# Substitutions in a nanobody against an archaeal ArsR-type protein

The target is an archaeal HTH arsR-type domain-containing protein, possibly a single domain of it: MNYFICMDYDMLAFVKDGKYRIKVLQYLRDNPRLSSEIASYLAIKPASTSRILRDLKDKGLVNSISENTRTVLYSLSDKGKKILEVLK

The starting nanobody is: QVQLVESGGGVVQAGGSLRLSCAASGSLSNIKFYAWYRQAPGNVRRLVAAIAARNGLANYEDSVRGRFTISRDNAENTVSLQMNSLKPEDTAIYYCNVIEQRPGTGPSSYSWGQGTQVTVSS

The two are predicted to dock like this:
């Protein structure tokens, strides 16, 4: 089994499985966004946005820094950029 | 509003170092993040590094991690980018940026400097 092929398949399935995962990665492609900006962009509740972002961060597709508990800046990781290249 | 003035750009050979500096002035109380972005020829402007104003936590684009260091001096209201082990692919216009957010759920506001050119020759 080719390591590269297995990793791409598992990650592609993960990204495609969520209703908003691809949209979030695309929104972060060029610039970081606050969690509040992402929630507004998706037109969903902050709690739902937080779950999506946690899942993406756990998979190493986004990075984050918190200014405080309410204010978190998210950016696309290199791994996240590579997945978007494969999906397009 | 926030005014930003960058300095420190220039031409350097590959493997060299530069230190960029950005002075912030004006109404600074709502700043949440300071950041450096860069725009390479033919590309969109992209994040290089960001630092949280209150707690100093920093994040870096993977391609610069370990080579670049973002830092902030609260007393002088400056943010700096130390760039070591420079590569030709680091050639870009570098922009200082602040992200402001009013209390509550108010919209974010972005302020940008004019940019400073960094050129890394091979």
């Amino acid at each position: 089994m080719n390591y590269f092929i297995c990793m791409d398949y598992d990650m592609l399935a993960f990204v495609k499985d969520g209703k908003y995962r691809i949209k979030v990665l695309q929104y972060l492609r060029d610039n970081p966004r606050l969690s509040s900006e992402i929630a507004s962009y998706l037109a969903i509740k902050p709690a739902s946005t937080s779950r999506i972002l946690r899942d993406l961060k756990d998979k190493g597709l986004v990075n984050s820094i918190s200014e405080n508990t309410r204010t978190v800046l998210y950016s696309l990781s290199d791994k996240g950029k590579k997945i978007l290249e494969v999906l397009k | 509003q926030v005014q930003l003035v960058e300095s420190g750009g220039g031409v350097v050979q590959a493997g060299g170092s530069l230190r960029l500096s950005c002075a912030a002035s004006g109404s600074l109380s709502n700043i949440k993040f300071y950041a450096w972005y860069r725009q390479a020829p033919g590309n969109v402007r992209r994040l290089v590094a960001a630092i949280a104003a209150r707690n100093g936590l920093a994040n870096y684009e993977d391609s610069v991690r370990g080579r670049f260091t973002i830092s902030r001096d609260n007393a002088e209201n400056t943010v700096s980018l130390q760039m070591n082990s420079l590569k030709p692919e680091d050639t870009a216009i570098y922009y200082c940026n602040v992200i402001e957010q009013r209390p509550g759920t108010g919209p974010s506001s972005y302020s940008w400097g004019q940019g400073t050119q960094v050129t890394v020759s091979s």

The site spans the target's D30–L34 loop, strand residues between N63 and S75, and helical residues S36, E37 and D78. On the strands, hydrophobic I65 and L73 lie near polar S66, E67 and T71. Numbering runs sequentially along each chain, without an antibody scheme.

Every structure and outcome here comes from prediction, and no binding has been measured. Each candidate is compared with the parent sequence, the best design up to that point.

## 1. A52->G

Problem: What happens when CDR2 position 52 loses its methyl group?

Solution: A52->G weakens the modelled interaction. Alanine rests against the target's E67, whereas glycine only grazes target I65. Some contacts appear elsewhere, but the binder's R54 loses its backbone hydrogen bond to target E67. The methyl group may both fill a small space and steady the loop.

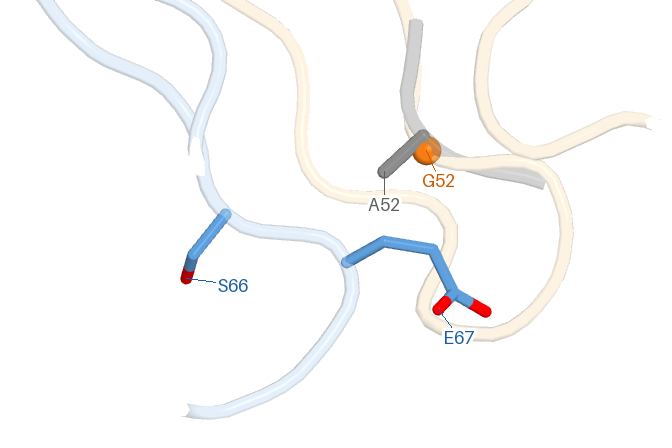
A52->G beside target S66 and E67, with the old side chain in gray, the new in orange and target residues in blue. These views use one predicted model apiece and draw its polar contacts as dashes; the text goes by what most predictions agree on, which may be fewer bonds.

## 2. I99->L and Y110->F

Problem: How do two conservative CDR3 substitutions fare together?

Solution: I99->L with Y110->F brings a large predicted loss. In the parent sequence, I99 sits against the target's L34 and L73, and Y110 hydrogen-bonds to target E37. The candidate has no reliable placement on the target. Leucine branches differently and phenylalanine lacks the hydroxyl, so either could be responsible.

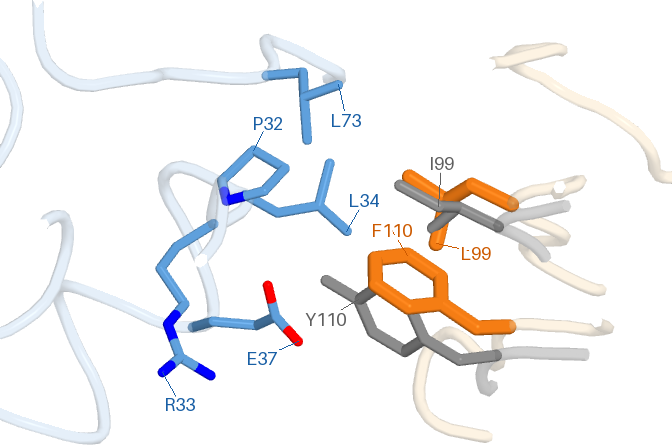
I99->L and Y110->F with target P32, R33, L34, E37 and L73.

## 3. L57->A

Problem: What does a shorter side chain do at CDR2 position 57?

Solution: With L57->A, predicted binding is improved. Leucine only skims the target's I65 and S66, while alanine settles against I65. The smaller group probably lets the loop sit more comfortably on the strand, even though the binder's N55 gives up a hydrogen bond to the backbone of target E67. L57->A enters the parent sequence.

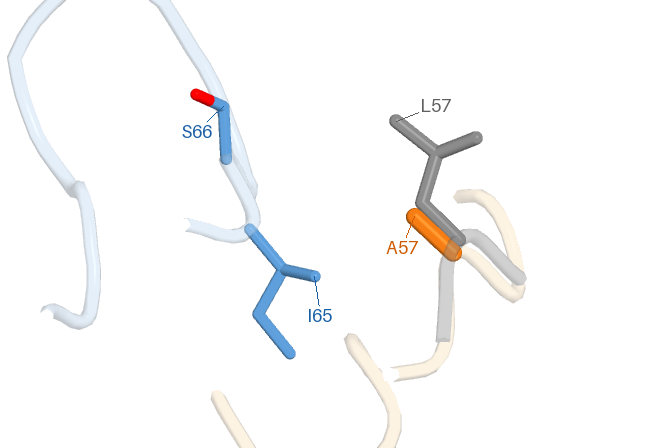
L57->A next to target I65 and S66.

## 4. R54->F

Problem: How does an aromatic ring compare with arginine at CDR2 position 54?

Solution: R54->F leaves predicted binding essentially unchanged. Phenylalanine loses arginine's packing against the target's E67 but keeps the backbone hydrogen bond, and binder residues A53 and N55 add their own. This suggests that the main chain matters more here than the positive charge. The parent sequence keeps R54.

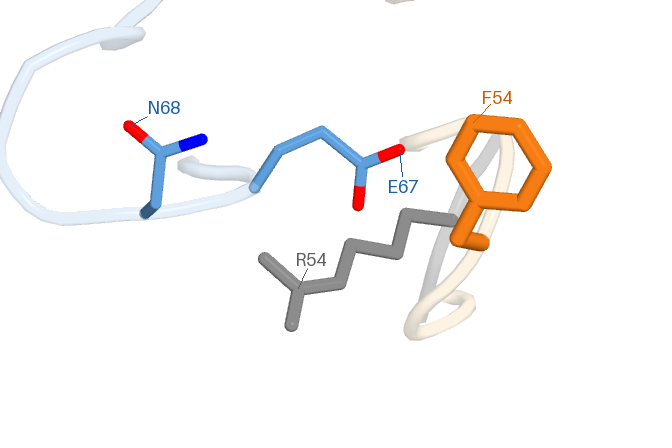
R54->F alongside target E67 and N68.

## 5. F33->N

Problem: What follows from putting a small polar residue at CDR1 position 33?

Solution: The F33->N candidate ranks far lower. Phenylalanine spans the target's L34, I65, E67, T71 and L73. Asparagine merely brushes target N31, and the nanobody adopts a different pose. An amide is a poor cover for that largely hydrophobic patch, so the ring appears to anchor the complex.

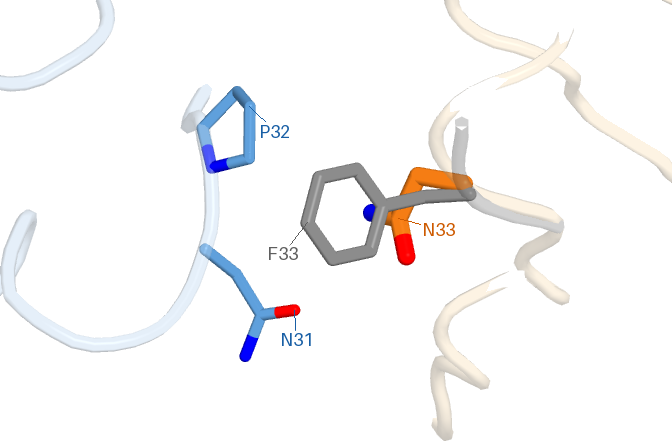
F33->N near target N31 and P32, with the old binder laid onto the new pose.

## 6. A58->E

Problem: What is the effect of a negative charge at CDR2 position 58?

Solution: A58->E produces a predicted loss. Both residues make only marginal contact with the target's I65. Elsewhere, binder N59 gains packing against target I65 and binder Q101 a hydrogen bond to target T71, while binder S108 loses its bond to target E37. These mixed shifts offer no clear explanation.

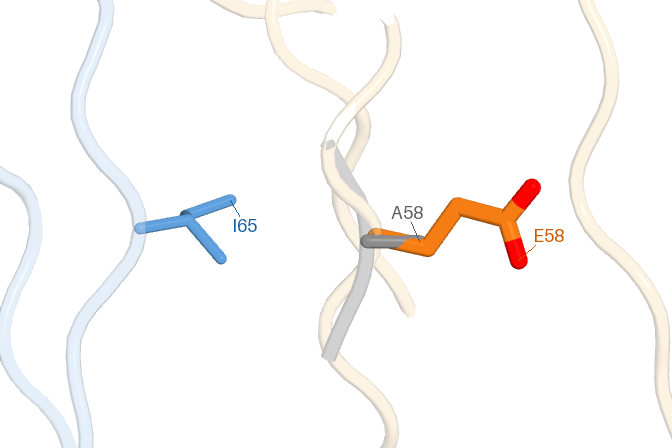
A58->E beside target I65.

## 7. N55->D and Y110->W

Problem: How does an acid in CDR2 combine with a larger ring in CDR3?

Solution: The modelled interaction gets much weaker with N55->D and Y110->W. N55 hydrogen-bonds to the backbone of the target's S66, which aspartate hardly reaches. Tryptophan leans on target P32 and gives up tyrosine's hydrogen bond and packing with target E37. Aspartate's side chain cannot donate a hydrogen bond and may be repelled by target E67, but the two effects cannot be separated.

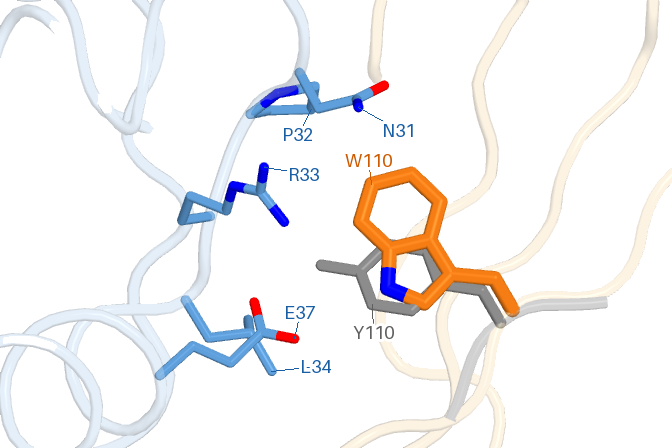
Y110->W with target N31, P32, R33, L34 and E37.

## 8. T105->S

Problem: What does removing a methyl group do at CDR3 position 105?

Solution: T105->S ranks about level with the parent sequence and is not retained. Either residue has only a glancing contact with the target's R70. The binder's S108 loses its hydrogen bond to target E37 at no evident cost, suggesting that this bond contributes little.

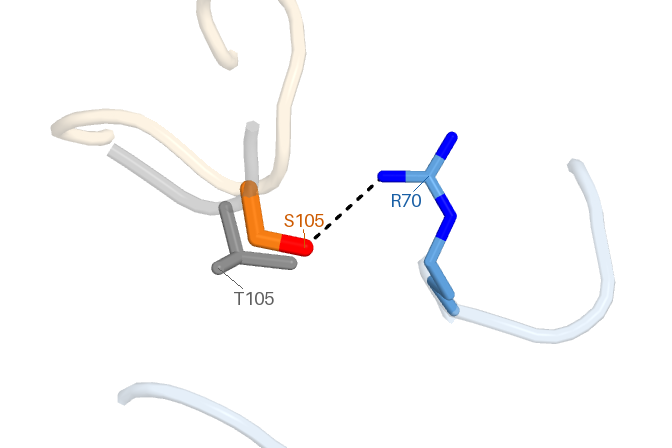
T105->S near target R70.

## 9. A53->K and N55->S

Problem: What comes of lengthening one CDR2 side chain and shortening another?

Solution: Together, A53->K and N55->S give a predicted gain. Position 53 goes from a faint contact with the target's E67 to a backbone hydrogen bond. S55 keeps the bond to the backbone of target S66 and adds packing and a backbone bond with E67. The loop seems to pair more closely with the strand, although neither substitution can be credited alone. Both are carried forward.

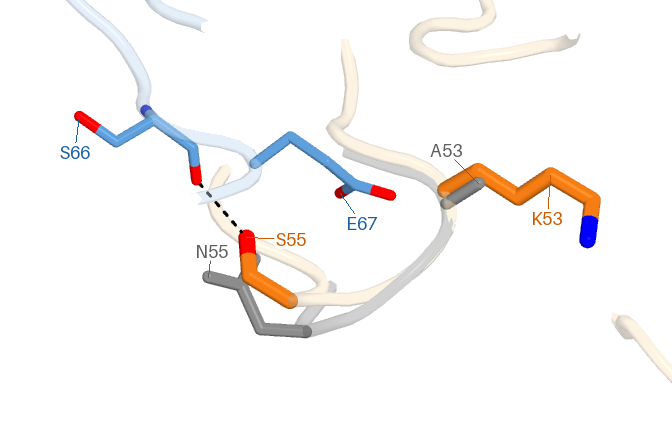
A53->K and N55->S beside target S66 and E67.

## 10. F33->V and Q101->W

Problem: What if aromatic bulk is removed from CDR1 and added to CDR3?

Solution: Predicted binding is sharply reduced by F33->V with Q101->W. In the parent sequence, F33 covers the hydrophobic patch, while Q101 contacts the target's L34 and hydrogen-bonds to target S36. The candidate finds no convincing pose. Valine is probably too short to replace the ring, though tryptophan may also crowd the interface.

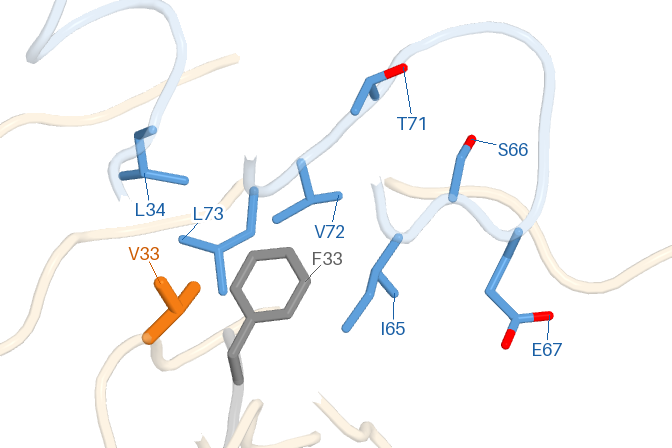
F33->V among target L34, I65, S66, E67, T71, V72 and L73.

## 11. I99->Y

Problem: How does tyrosine compare with isoleucine at CDR3 position 99?

Solution: I99->Y ranks lower. Tyrosine keeps the contacts with target L34 and L73 and reaches target P32, adding packing and a hydrogen bond to its backbone. However, binder F33, Q101 and S108 lose contacts with target E67, S36 and E37, respectively. The larger ring may be pushing the surrounding interface out of its preferred fit.

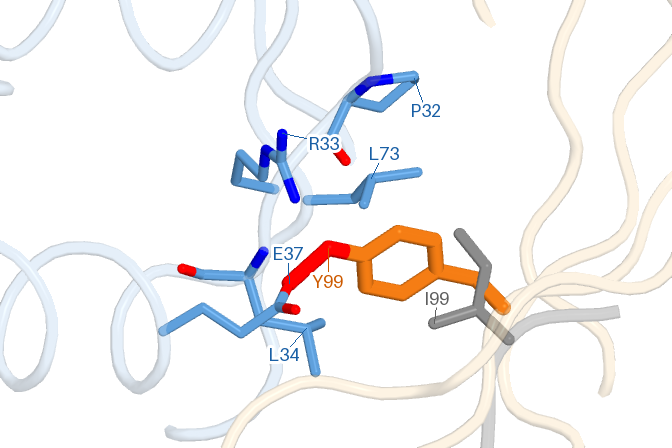
I99->Y with target P32, R33, L34, E37 and L73.

## 12. F33->Y and A52->N

Problem: What happens when polar groups are added at CDR1 position 33 and CDR2 position 52?

Solution: A large predicted loss follows F33->Y with A52->N. In the parent sequence, both positions touch the target's E67, and F33 also covers the hydrophobic patch. No dependable pose emerges for the candidate. The hydroxyl and the amide each demand space and a hydrogen-bonding partner, and either might go unsatisfied.

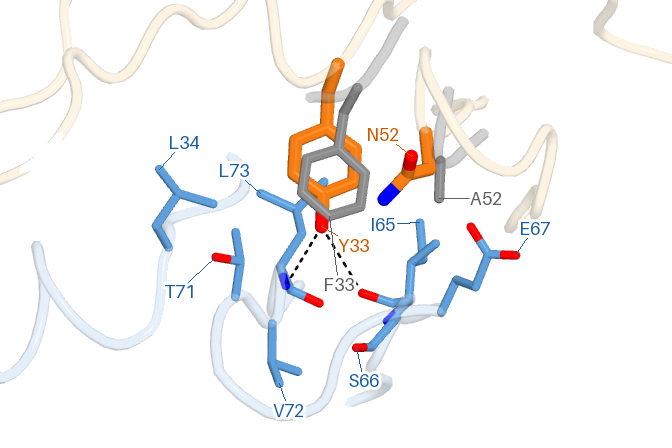
F33->Y and A52->N with target L34, I65, E67, T71 and L73.

## 13. S55->I and Y110->H

Problem: How does a hydrophobic residue in CDR2 pair with histidine in CDR3?

Solution: S55->I with Y110->H makes the modelled interaction far weaker. Isoleucine lies against the target's S66 and E67 but makes none of serine's hydrogen bonds. Histidine hardly meets target E37, whereas tyrosine bonds to both E37 and the backbone of target P32. Lost hydrogen bonds at either position could account for the result, which a new salt bridge from binder R54 to target E67 does not offset.

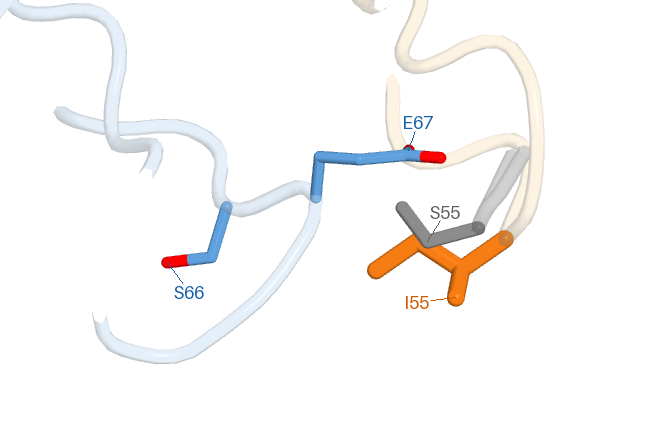
S55->I against target S66 and E67.

## 14. A52->H

Problem: What does an imidazole ring do at CDR2 position 52?

Solution: A52->H ranks far below the parent sequence. Alanine fits against the target's E67, but with histidine the complex cannot be placed with confidence. Given that glycine also ranks lower, the likely reading is a tight space that suits a methyl group and little more.

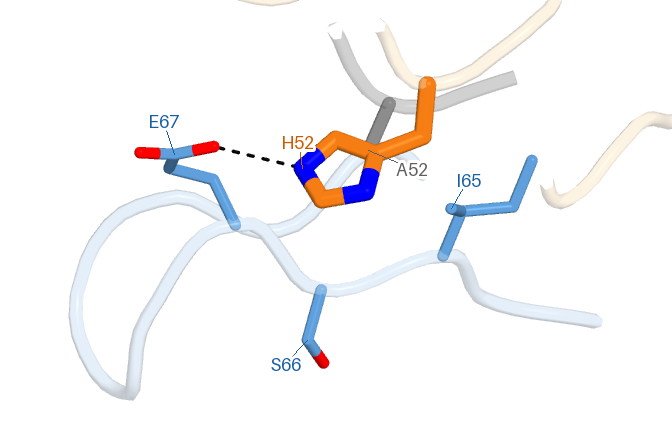
A52->H near target I65, S66 and E67.

## 15. I99->N

Problem: How does a polar side chain of similar size behave at CDR3 position 99?

Solution: I99->N greatly reduces predicted binding. Isoleucine's packing against target L34 and L73 gives way to faint contacts with target L34 and E37, and binder N59 loses its hydrogen bond to target S75. Taken with the tyrosine result, this points to a need for a compact hydrophobic group.

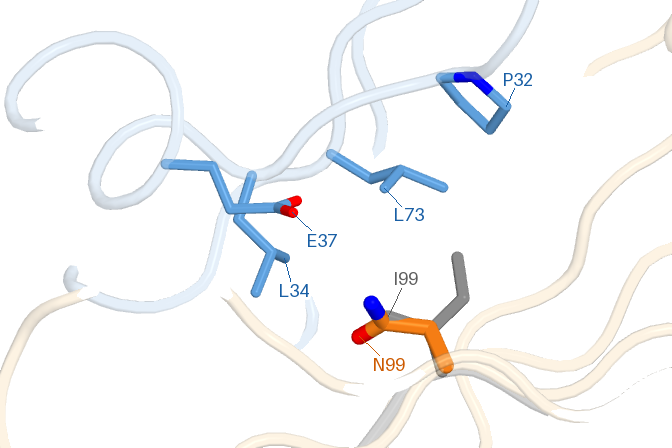
I99->N with target P32, L34, E37 and L73.

## 16. E100->K

Problem: What does reversing the charge at CDR3 position 100 do?

Solution: The modelled interaction gets stronger with E100->K. Glutamate has no consistent target contact, and lysine only grazes target L34. Binder F33, Q101 and S108 even lose contacts with target E67, S36 and E37, so the contacts do not explain the gain. Longer-range attraction to acidic target residues is one possibility. E100->K joins the parent sequence.

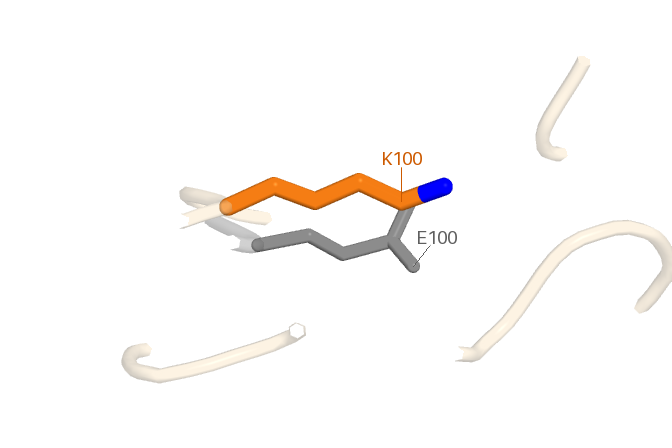
E100->K, with no target residue close enough to be drawn.

## 17. A58->F and R102->Y

Problem: What is the effect of new aromatic rings in CDR2 and CDR3?

Solution: A58->F with R102->Y results in a predicted loss. Phenylalanine makes no more of the target's I65 than alanine does, and tyrosine drops arginine's slight contact with target E37. Binder F33 and Q101 actually gain contacts, leaving the cause unclear. Removing a positive charge near E37 may contribute, but that change is not tested alone.

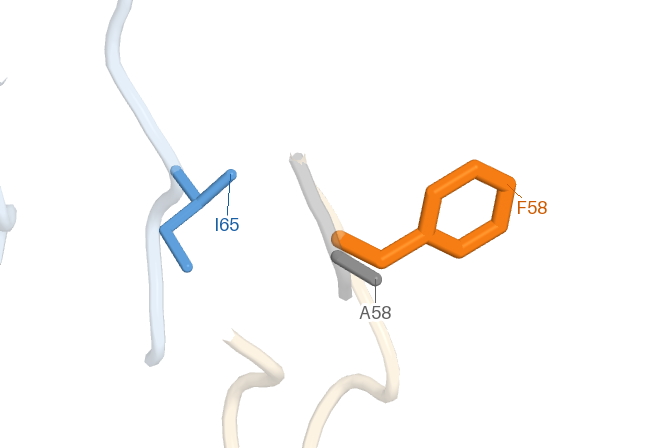
A58->F beside target I65.

## 18. K53->A and Q101->R

Problem: What happens when a positive charge leaves CDR2 and another appears in CDR3?

Solution: Predicted binding is reduced by K53->A with Q101->R. In this parent sequence, K53 only skims the target's E67, as does alanine. Arginine preserves glutamine's hydrogen bond to target T71. With contacts so similar, neither the cause nor the responsible substitution can be identified.

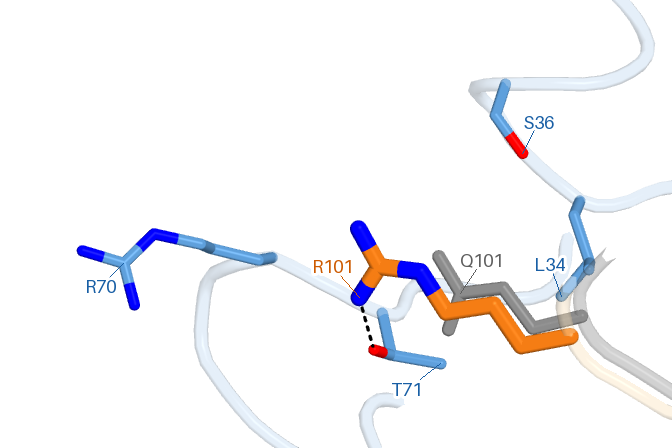
Q101->R with target L34, S36, R70 and T71.

## What this target wants from a binder

The best design is candidate 16, which combines A53->K, N55->S, L57->A and E100->K. It ranks far above the start, and its interface is predicted with confidence.

Its sequence is: QVQLVESGGGVVQAGGSLRLSCAASGSLSNIKFYAWYRQAPGNVRRLVAAIAKRSGAANYEDSVRGRFTISRDNAENTVSLQMNSLKPEDTAIYYCNVIKQRPGTGPSSYSWGQGTQVTVSS

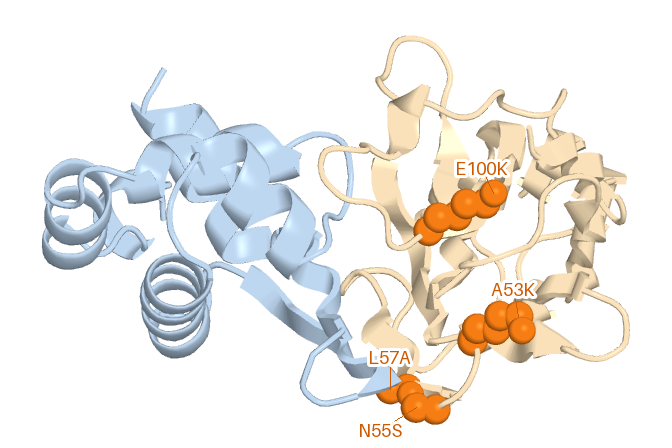
The final complex, with the target in pale blue, the binder in pale orange and the side chains that differ from the start as orange spheres.

The predictions favor a hydrophobic center, with binder F33 across the target's L34, I65 and L73, and compact, nonpolar binder I99 against L34 and L73. The nanobody's framework residues Y37 and L47 flank this center at target P32.

In CDR2, they favor a close approach to the target's I65–E67 strand. That means alanine at binder positions 52 and 57 and backbone hydrogen bonds from positions 54 and 55, with the K53 and S55 pair supported as a unit. In CDR3, lysine is preferred to glutamate at position 100, while Q101 hydrogen-bonds to target T71. Positions 54 and 105 tolerate the substitutions tried.

The changes to avoid, according to the models, are asparagine at binder position 33 or 99, tyrosine at 99, glycine or histidine at 52, and glutamate at 58. Replacing binder Y110 calls for caution, since every such candidate ranks far lower, although each carries a second substitution and Y110 is not among the final design's main contacts.